The target is an acyl carrier protein from Myxococcaceae, or possibly one domain of it.

Target sequence: MKTSRVTETLLISLHALGHAPGSVSLITHLQDELGIDSIETVELAATVCGRLGLPPHLAPDVRNVHTVAELAARIEPLLARDSHLAVAAGSP

The site combines a helical stretch from S38 to R51 with neighboring loops, mixing nonpolar side chains such as I39 and V42 with the acidic D37, E40 and E43. A 93-residue minibinder meets it mainly through its fourth and fifth helices.

Starting binder: SRILKRFREQARKAKSLEEFLEILKIFLRNFEEDSSNSELIEEFKDVLEEPYSSVSELLDSVRVVRQKYPDNPLFKELKEIFFDFLIIQFFNQ

Modelled complex:
């Protein structure tokens, strides 16, 4: 299967928290399987967004996120918005 | 609830971790007369009095208390207040 930039970064971030890559998949549940609750998911999302180089004001909606894939899906659209903003504004 | 809404608004305005900890201490006062939560409230108050160098350290300490009291509805309300603060803290809203 092809791994997106977001998914790869999320798996790296989960590995940094102590969750071995072989034990985590797209269908892995953040709370029930990894012990990551809803408020810790905010921190995880922020880590992933920061590693992706997204502007700090772009916040994903992480309410009711249960799986690795769901969190990745909430972050993925931010990459498209950031790319459009960077192109439209021009860089210094 | 109206109490939760007020504290969520305050959490969104907190400028520092220290301000946020004070907001949580005040929120807990609304539950101190409820003897069914006294052990949880005392443990959580102890967490809020510790010096933290980062939000991540606070979240680690909160996890320890939360694991002792699974399914306690007080944490449902606390999560909402945390969520508003954390979005601002981590995403500069």
């Amino acid at each position: 299967m092809k791994t997106s930039r977001v998914t790869e970064t999320l798996l790296i971030s989960l590995h940094a928290l102590g969750h071995a890559p072989g034990s985590v998949s797209l269908i892995t549940h953040l709370q029930d399987e990894l012990g990551i609750d809803s408020i810790e998911t905010v921190e995880l999302a922020a880590t992933v967004c920061g590693r992706l180089g997204l502007p700090p004001h772009l916040a994903p909606d992480v309410r009711n996120v249960h799986t690795v894939a769901e969190l990745a899906a909430r972050i993925e659209p931010l990459l498209a918005r950031d790319s459009h903003l960077a192109v439209a504004a021009g860089s210094p | 609830s109206r109490i939760l809404k007020r504290f969520r608004e305050q959490a969104r305005k907190a400028k520092s971790l220290e301000e946020f900890l004070e907001i949580l201490k005040i929120f807990l006062r609304n539950f101190e007369e409820d003897s069914s939560n006294s052990e949880l409230i005392e443990e959580f108050k102890d967490v809020l009095e510790e010096p933290y160098s980062s939000v991540s350290e606070l979240l680690d300490s909160v996890r320890v208390v939360r694991q002792k009291y699974p399914d306690n509805p007080l944490f449902k309300e606390l999560k909402e207040i945390f969520f508003d603060f954390l979005i601002i803290q981590f995403f500069n809203q």

All structures and outcomes here are computed, not measured. Mutations are always in the binder, and each variant is compared with the reference, the best design so far.

## Variant 1

F83L+L86K alters the fifth helix, where F83 touches target V42, V62 and R63, and L86 touches target I39 and V42. The modelled interface deteriorates sharply. No reliable placement emerges, perhaps because lysine brings charge against nonpolar side chains.

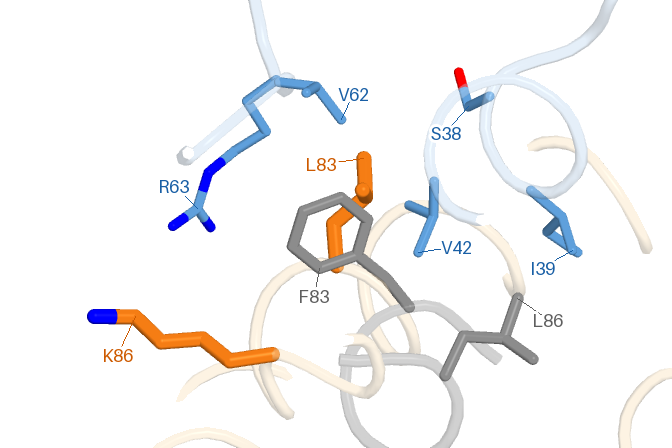
F83L+L86K near target I39, V42, V62 and R63, with old side chains gray, new ones orange and target residues blue. In every panel, a dashed line is a polar contact in that particular model; the text goes by what most predictions agree on, which may be fewer bonds.

## Variant 2

L59V+F83L+Q93D repeats F83L, shortens a leucine touching target I39 and E43, and replaces a glutamine hydrogen-bonded to the target's H57 backbone. Again the modelled interface deteriorates greatly. The pose is uncertain; smaller side chains may leave gaps.

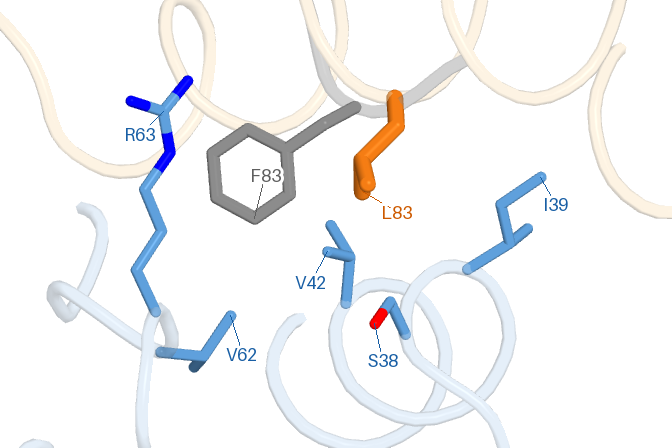
F83L beside target V42, V62 and R63.

## Variant 3

In S56K+F90L, the serine hydrogen-bonds to target E43, and the phenylalanine lies against target E43 and A46. The modelled interface deteriorates severely. Although lysine could complement E43, no dependable pose supports that pairing.

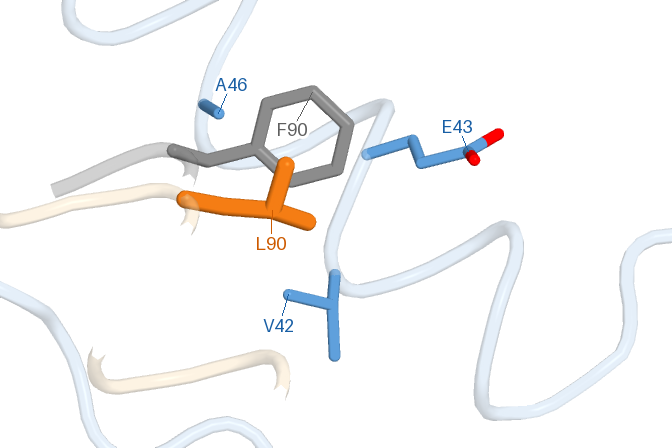
F90L with target V42, E43 and A46.

## Variant 4

R8K+I87P changes an arginine near the like-charged target R63 and an isoleucine touching target V42. A large deterioration of the modelled interface follows. Docking is uncertain, plausibly because proline disrupts the fifth helix.

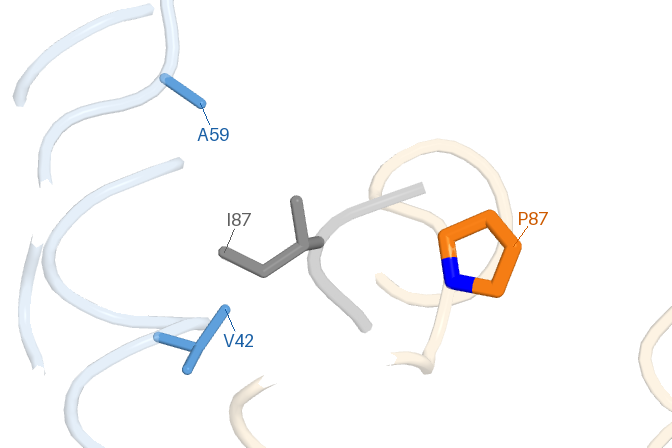
I87P, overlaid on the reference pose, near target V42 and A59.

## Variant 5

R66Q+K79R+D84E alters the salt bridges from R66 to target D37 and from D84 to target R63, plus a lysine touching target I39. The modelled interface deteriorates markedly, leaving no trustworthy pose. Neutralizing R66 may contribute, but it is not tested alone.

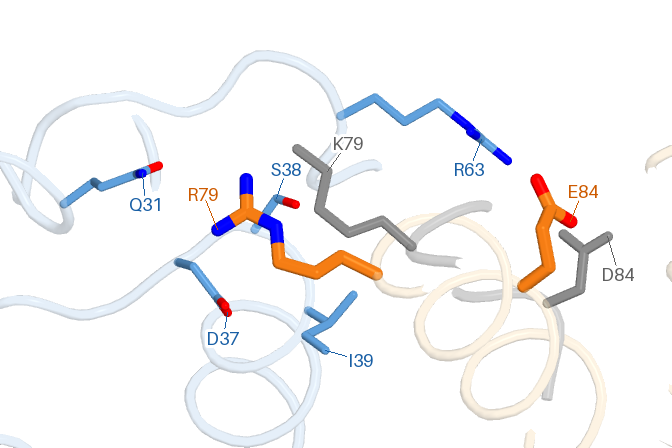
K79R+D84E, overlaid on the reference pose, near target D37, I39 and R63.

## Variant 6

F90Y+Q93T adds a hydroxyl to the ring touching target E43 and A46, and replaces the partner of the target's H57 backbone. The modelled interface deteriorates, though less than in earlier variants. With the placement doubtful, contacts offer no explanation.

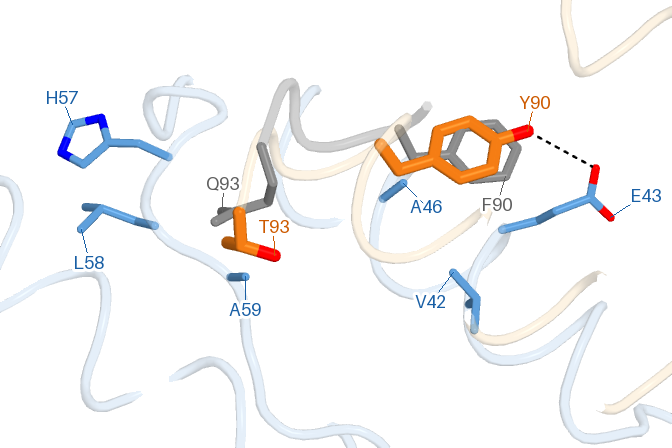
F90Y+Q93T near target E43, A46 and H57.

## Variant 7

K79R+F83K+L86S changes residues that together cover target I39, V42, V62 and R63. The modelled interface deteriorates steeply. No clear pose forms, probably because charged and polar groups replace the carbon surfaces covering V42.

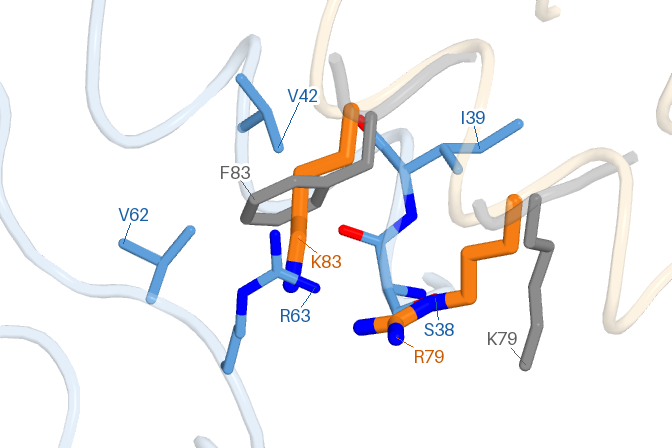
F83K+K79R, overlaid on the reference pose, near target I39, V42 and R63.

## Variant 8

F82Y+I87L makes conservative changes to residues touching target I39 and V42, respectively. The modelled interface deteriorates substantially. The binder cannot be placed reliably, which suggests sensitivity to shape or added polarity here.

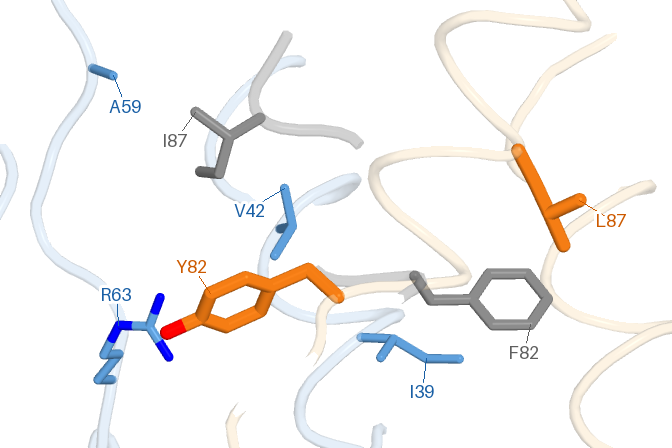
F82Y+I87L, overlaid on the reference pose, near target I39 and V42.

## Variant 9

R63E+L86I reshapes the leucine on target I39 and V42 and reverses the charge of binder R63, which bonds to target E40 and the G35 backbone. The result is a much deteriorated modelled interface. The pose is unresolved, and repulsion from E40 is a likely contributor.

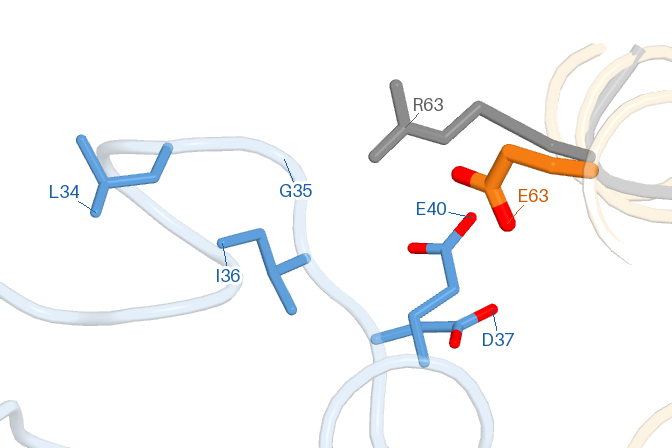
R63E, overlaid on the reference pose, near target G35, D37 and E40.

## Variant 10

L86D+F91Y changes that same leucine and a loop phenylalanine touching target A45, A46, C49, A59 and P60. The modelled interface deteriorates heavily. No credible arrangement appears; burying aspartate against nonpolar residues would be costly.

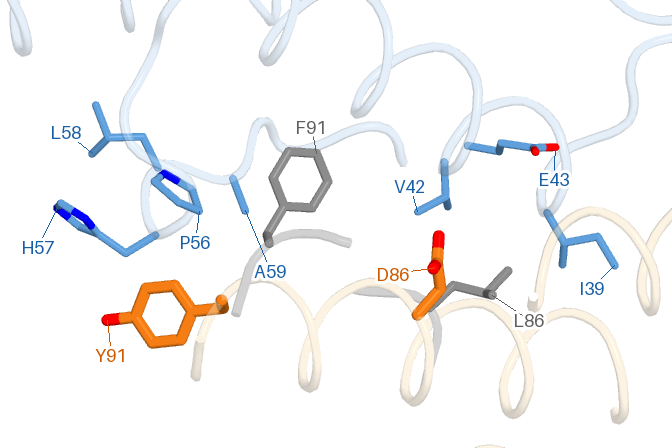
F91Y+L86D, overlaid on the reference pose, near target I39, V42 and A59.

## Variant 11

L86W+Q93Y puts aromatic rings in place of the leucine on target I39 and V42 and the glutamine at the target's H57 backbone. Deterioration of the modelled interface is severe. The pose is indeterminate, and tryptophan may be too bulky here.

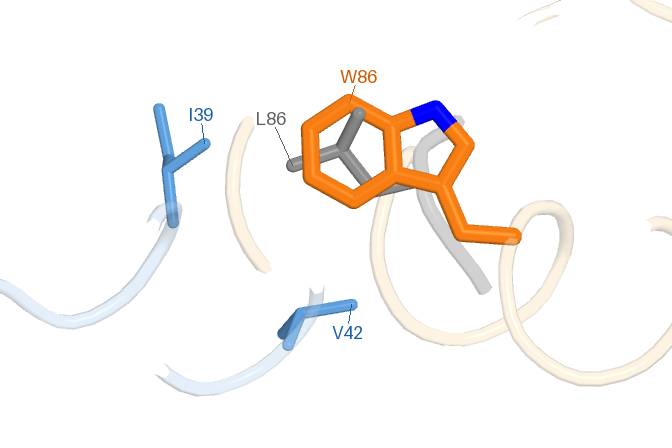
L86W beside target I39 and V42.

## Variant 12

R63K+F83I replaces the arginine bonded to target G35 and E40 and the ring against target V42, V62 and R63. The modelled interface holds about level, and the reference stays. K63 preserves both bonds, suggesting that lysine can serve here. I83 touches only V42, and binder L86 loses target I39.

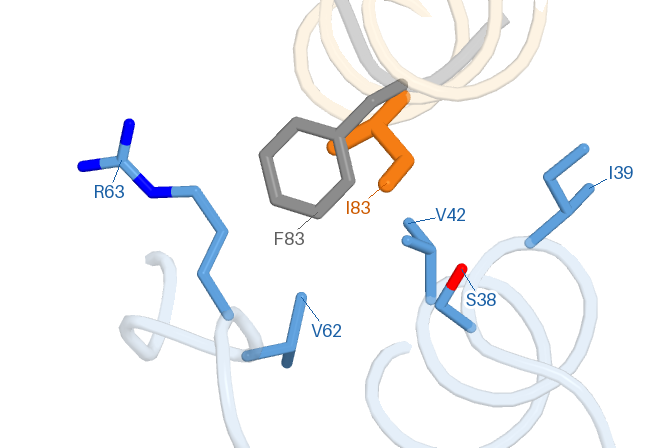
F83I near target V42, V62 and R63.

## Variant 13

E80A+L86V+F91Y removes a salt bridge to target R63, shortens the leucine on target I39 and V42, and modifies the ring near target A46. The modelled interface deteriorates considerably. Without a reliable pose, the three effects cannot be separated.

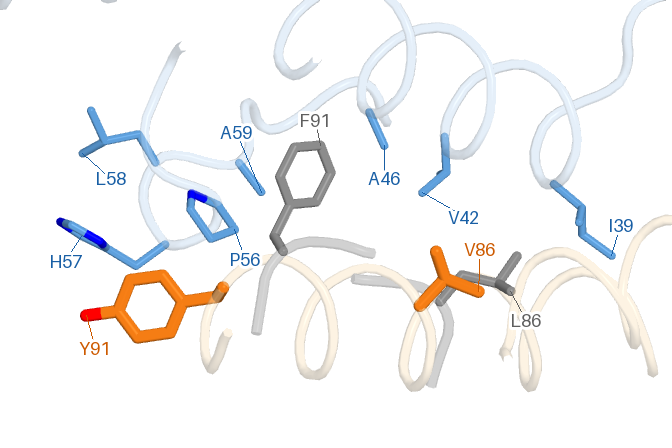
F91Y+L86V near target I39, V42, A46 and A59.

## Variant 14

S56H+I87M replaces the serine bonded to target E43 and the isoleucine on target V42. The modelled interface improves, and both mutations enter the reference. H56 keeps the hydrogen bond and also rests against E43, while M87 retains V42; binder Q93 loses its backbone bond. Histidine's larger surface or methionine's flexibility may improve the fit.

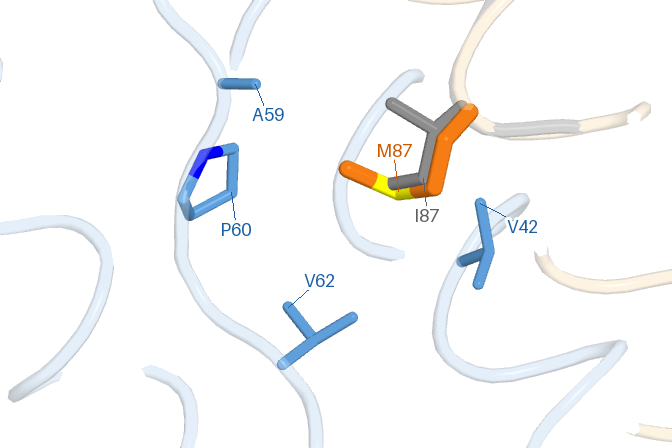
I87M near target V42, A59, P60 and V62.

## Variant 15

H56E+K79R+E80Y changes the partners of target E43, D37 and R63, respectively; K79 forms a salt bridge with D37 in this reference. The modelled interface deteriorates drastically. The placement is unreliable, possibly because E56 repels E43.

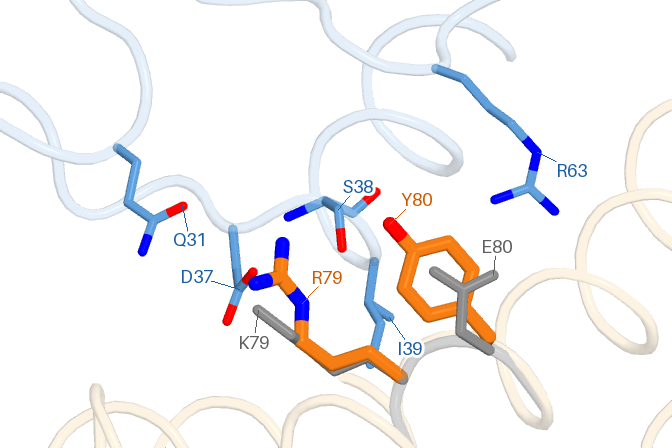
K79R+E80Y, overlaid on the reference pose, near target D37, I39 and R63.

## Variant 16

R63K+K79E alters the residues salt-bridged to target E40 and D37, respectively. The modelled interface deteriorates by a wide margin. K63 keeps its bridge, but E79 trades D37 for a hydrogen bond to target S38, and binder R66 loses a bridge to E40. Weaker charge pairing in this pose may be responsible.

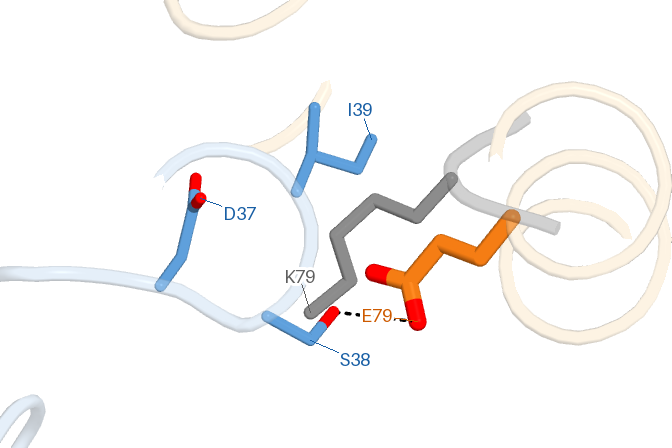
K79E beside target D37, S38 and I39.

## Variant 17

K79Y+F83Q replaces the lysine on target D37 and I39 and the ring on target V42, V62 and R63. The modelled interface deteriorates strongly. No firm pose remains, and polar glutamine probably suits the valines poorly.

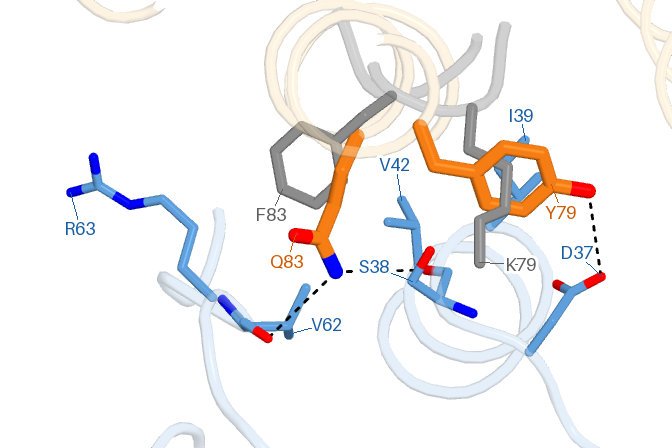
F83Q+K79Y near target D37, I39, V42 and V62.

## Variant 18

E80W+F91A replaces the glutamate paired with target R63 and the ring touching target A45, A46, C49, A59 and P60. The modelled interface improves, making this the reference. The pose shifts: W80 lies against target V62 and R63, A91 meets target P56, and binder F83 reaches target A45. Binder K79 leaves target D37 for S38 and V42, and binder H56 loses its hydrogen bond. Moving aromatic bulk along the binder may let it settle more closely.

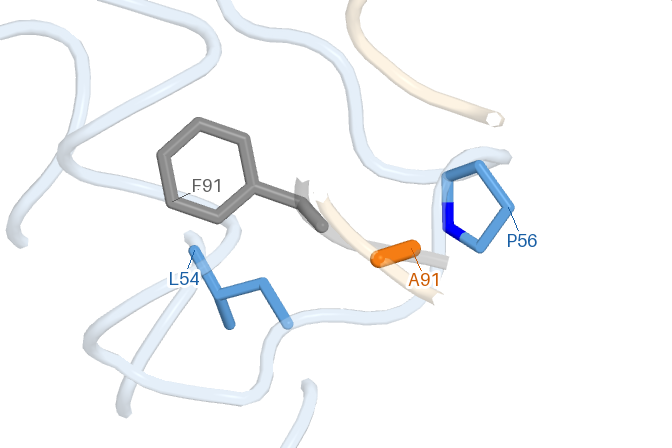
F91A near target L54 and P56, with the old binder overlaid on the new pose.

## Variant 19

F75W+K79E+F83M changes F75 on target I39, K79 on target S38, I39 and V42, and F83, now on target V42, A45, A46, A59 and P60. The modelled interface improves again, and all three mutations are kept. W75 retains I39, E79 hydrogen-bonds to S38, and M83 touches target V42, P60 and V62. Binder W80 gains target P60 and D61 but loses V62, and binder R66 leaves target D37. Unlike in variant 16, K79E breaks no bridge of its own, which may explain why it is tolerated.

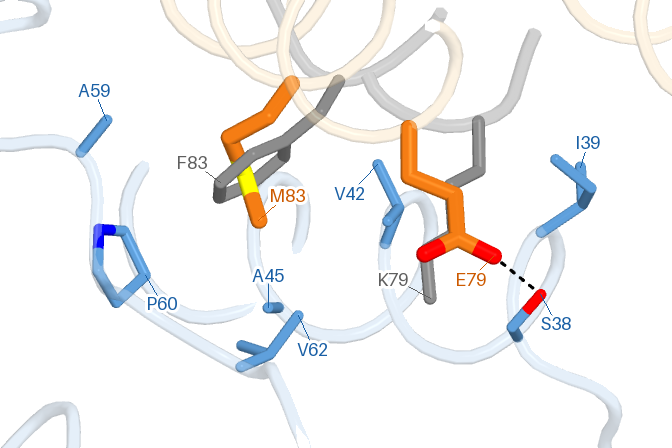
F83M+K79E near target S38, V42, P60 and V62.

## What the target wants

Variant 19 is the best design, carrying S56H+F75W+K79E+E80W+F83M+I87M+F91A, with a confidently modelled interface greatly improved over the start.

Final binder: SRILKRFREQARKAKSLEEFLEILKIFLRNFEEDSSNSELIEEFKDVLEEPYSSVHELLDSVRVVRQKYPDNPLWKELEWIFMDFLMIQFANQ

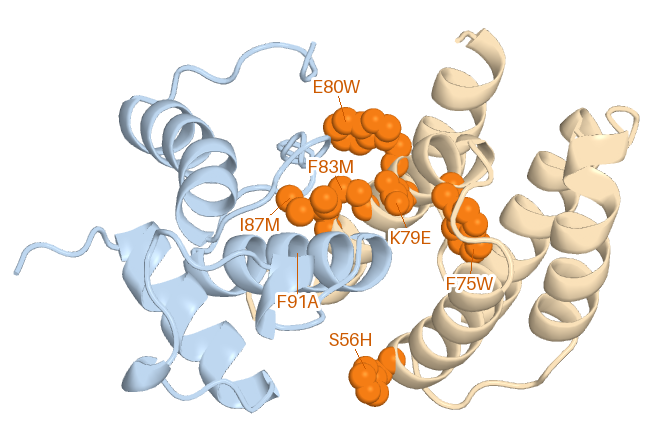
The final complex, with the target pale blue, the binder pale orange and mutated side chains as orange spheres.

The predictions favor a nonpolar core, although no mutation is tested alone. Binder W75 and V62 cover target I39, while binder M83 and L86 cover target V42. Tryptophan at binder position 80 and flexible methionines at 83 and 87 reach the target loop around P60, with a small residue at 91. Binder L86 and F90 are best retained, since every variant replacing either fares worse.

Around this core, the predictions favor positive charge at binder position 63 for target D37 and E40, histidine at 56 for target E43, and hydrogen bonding to target S38 from binder R66 and E79, the latter favored only in the shifted pose. They argue against acids at binder positions 56 and 63, polar or charged side chains at 83 and 86, and proline within the fifth helix.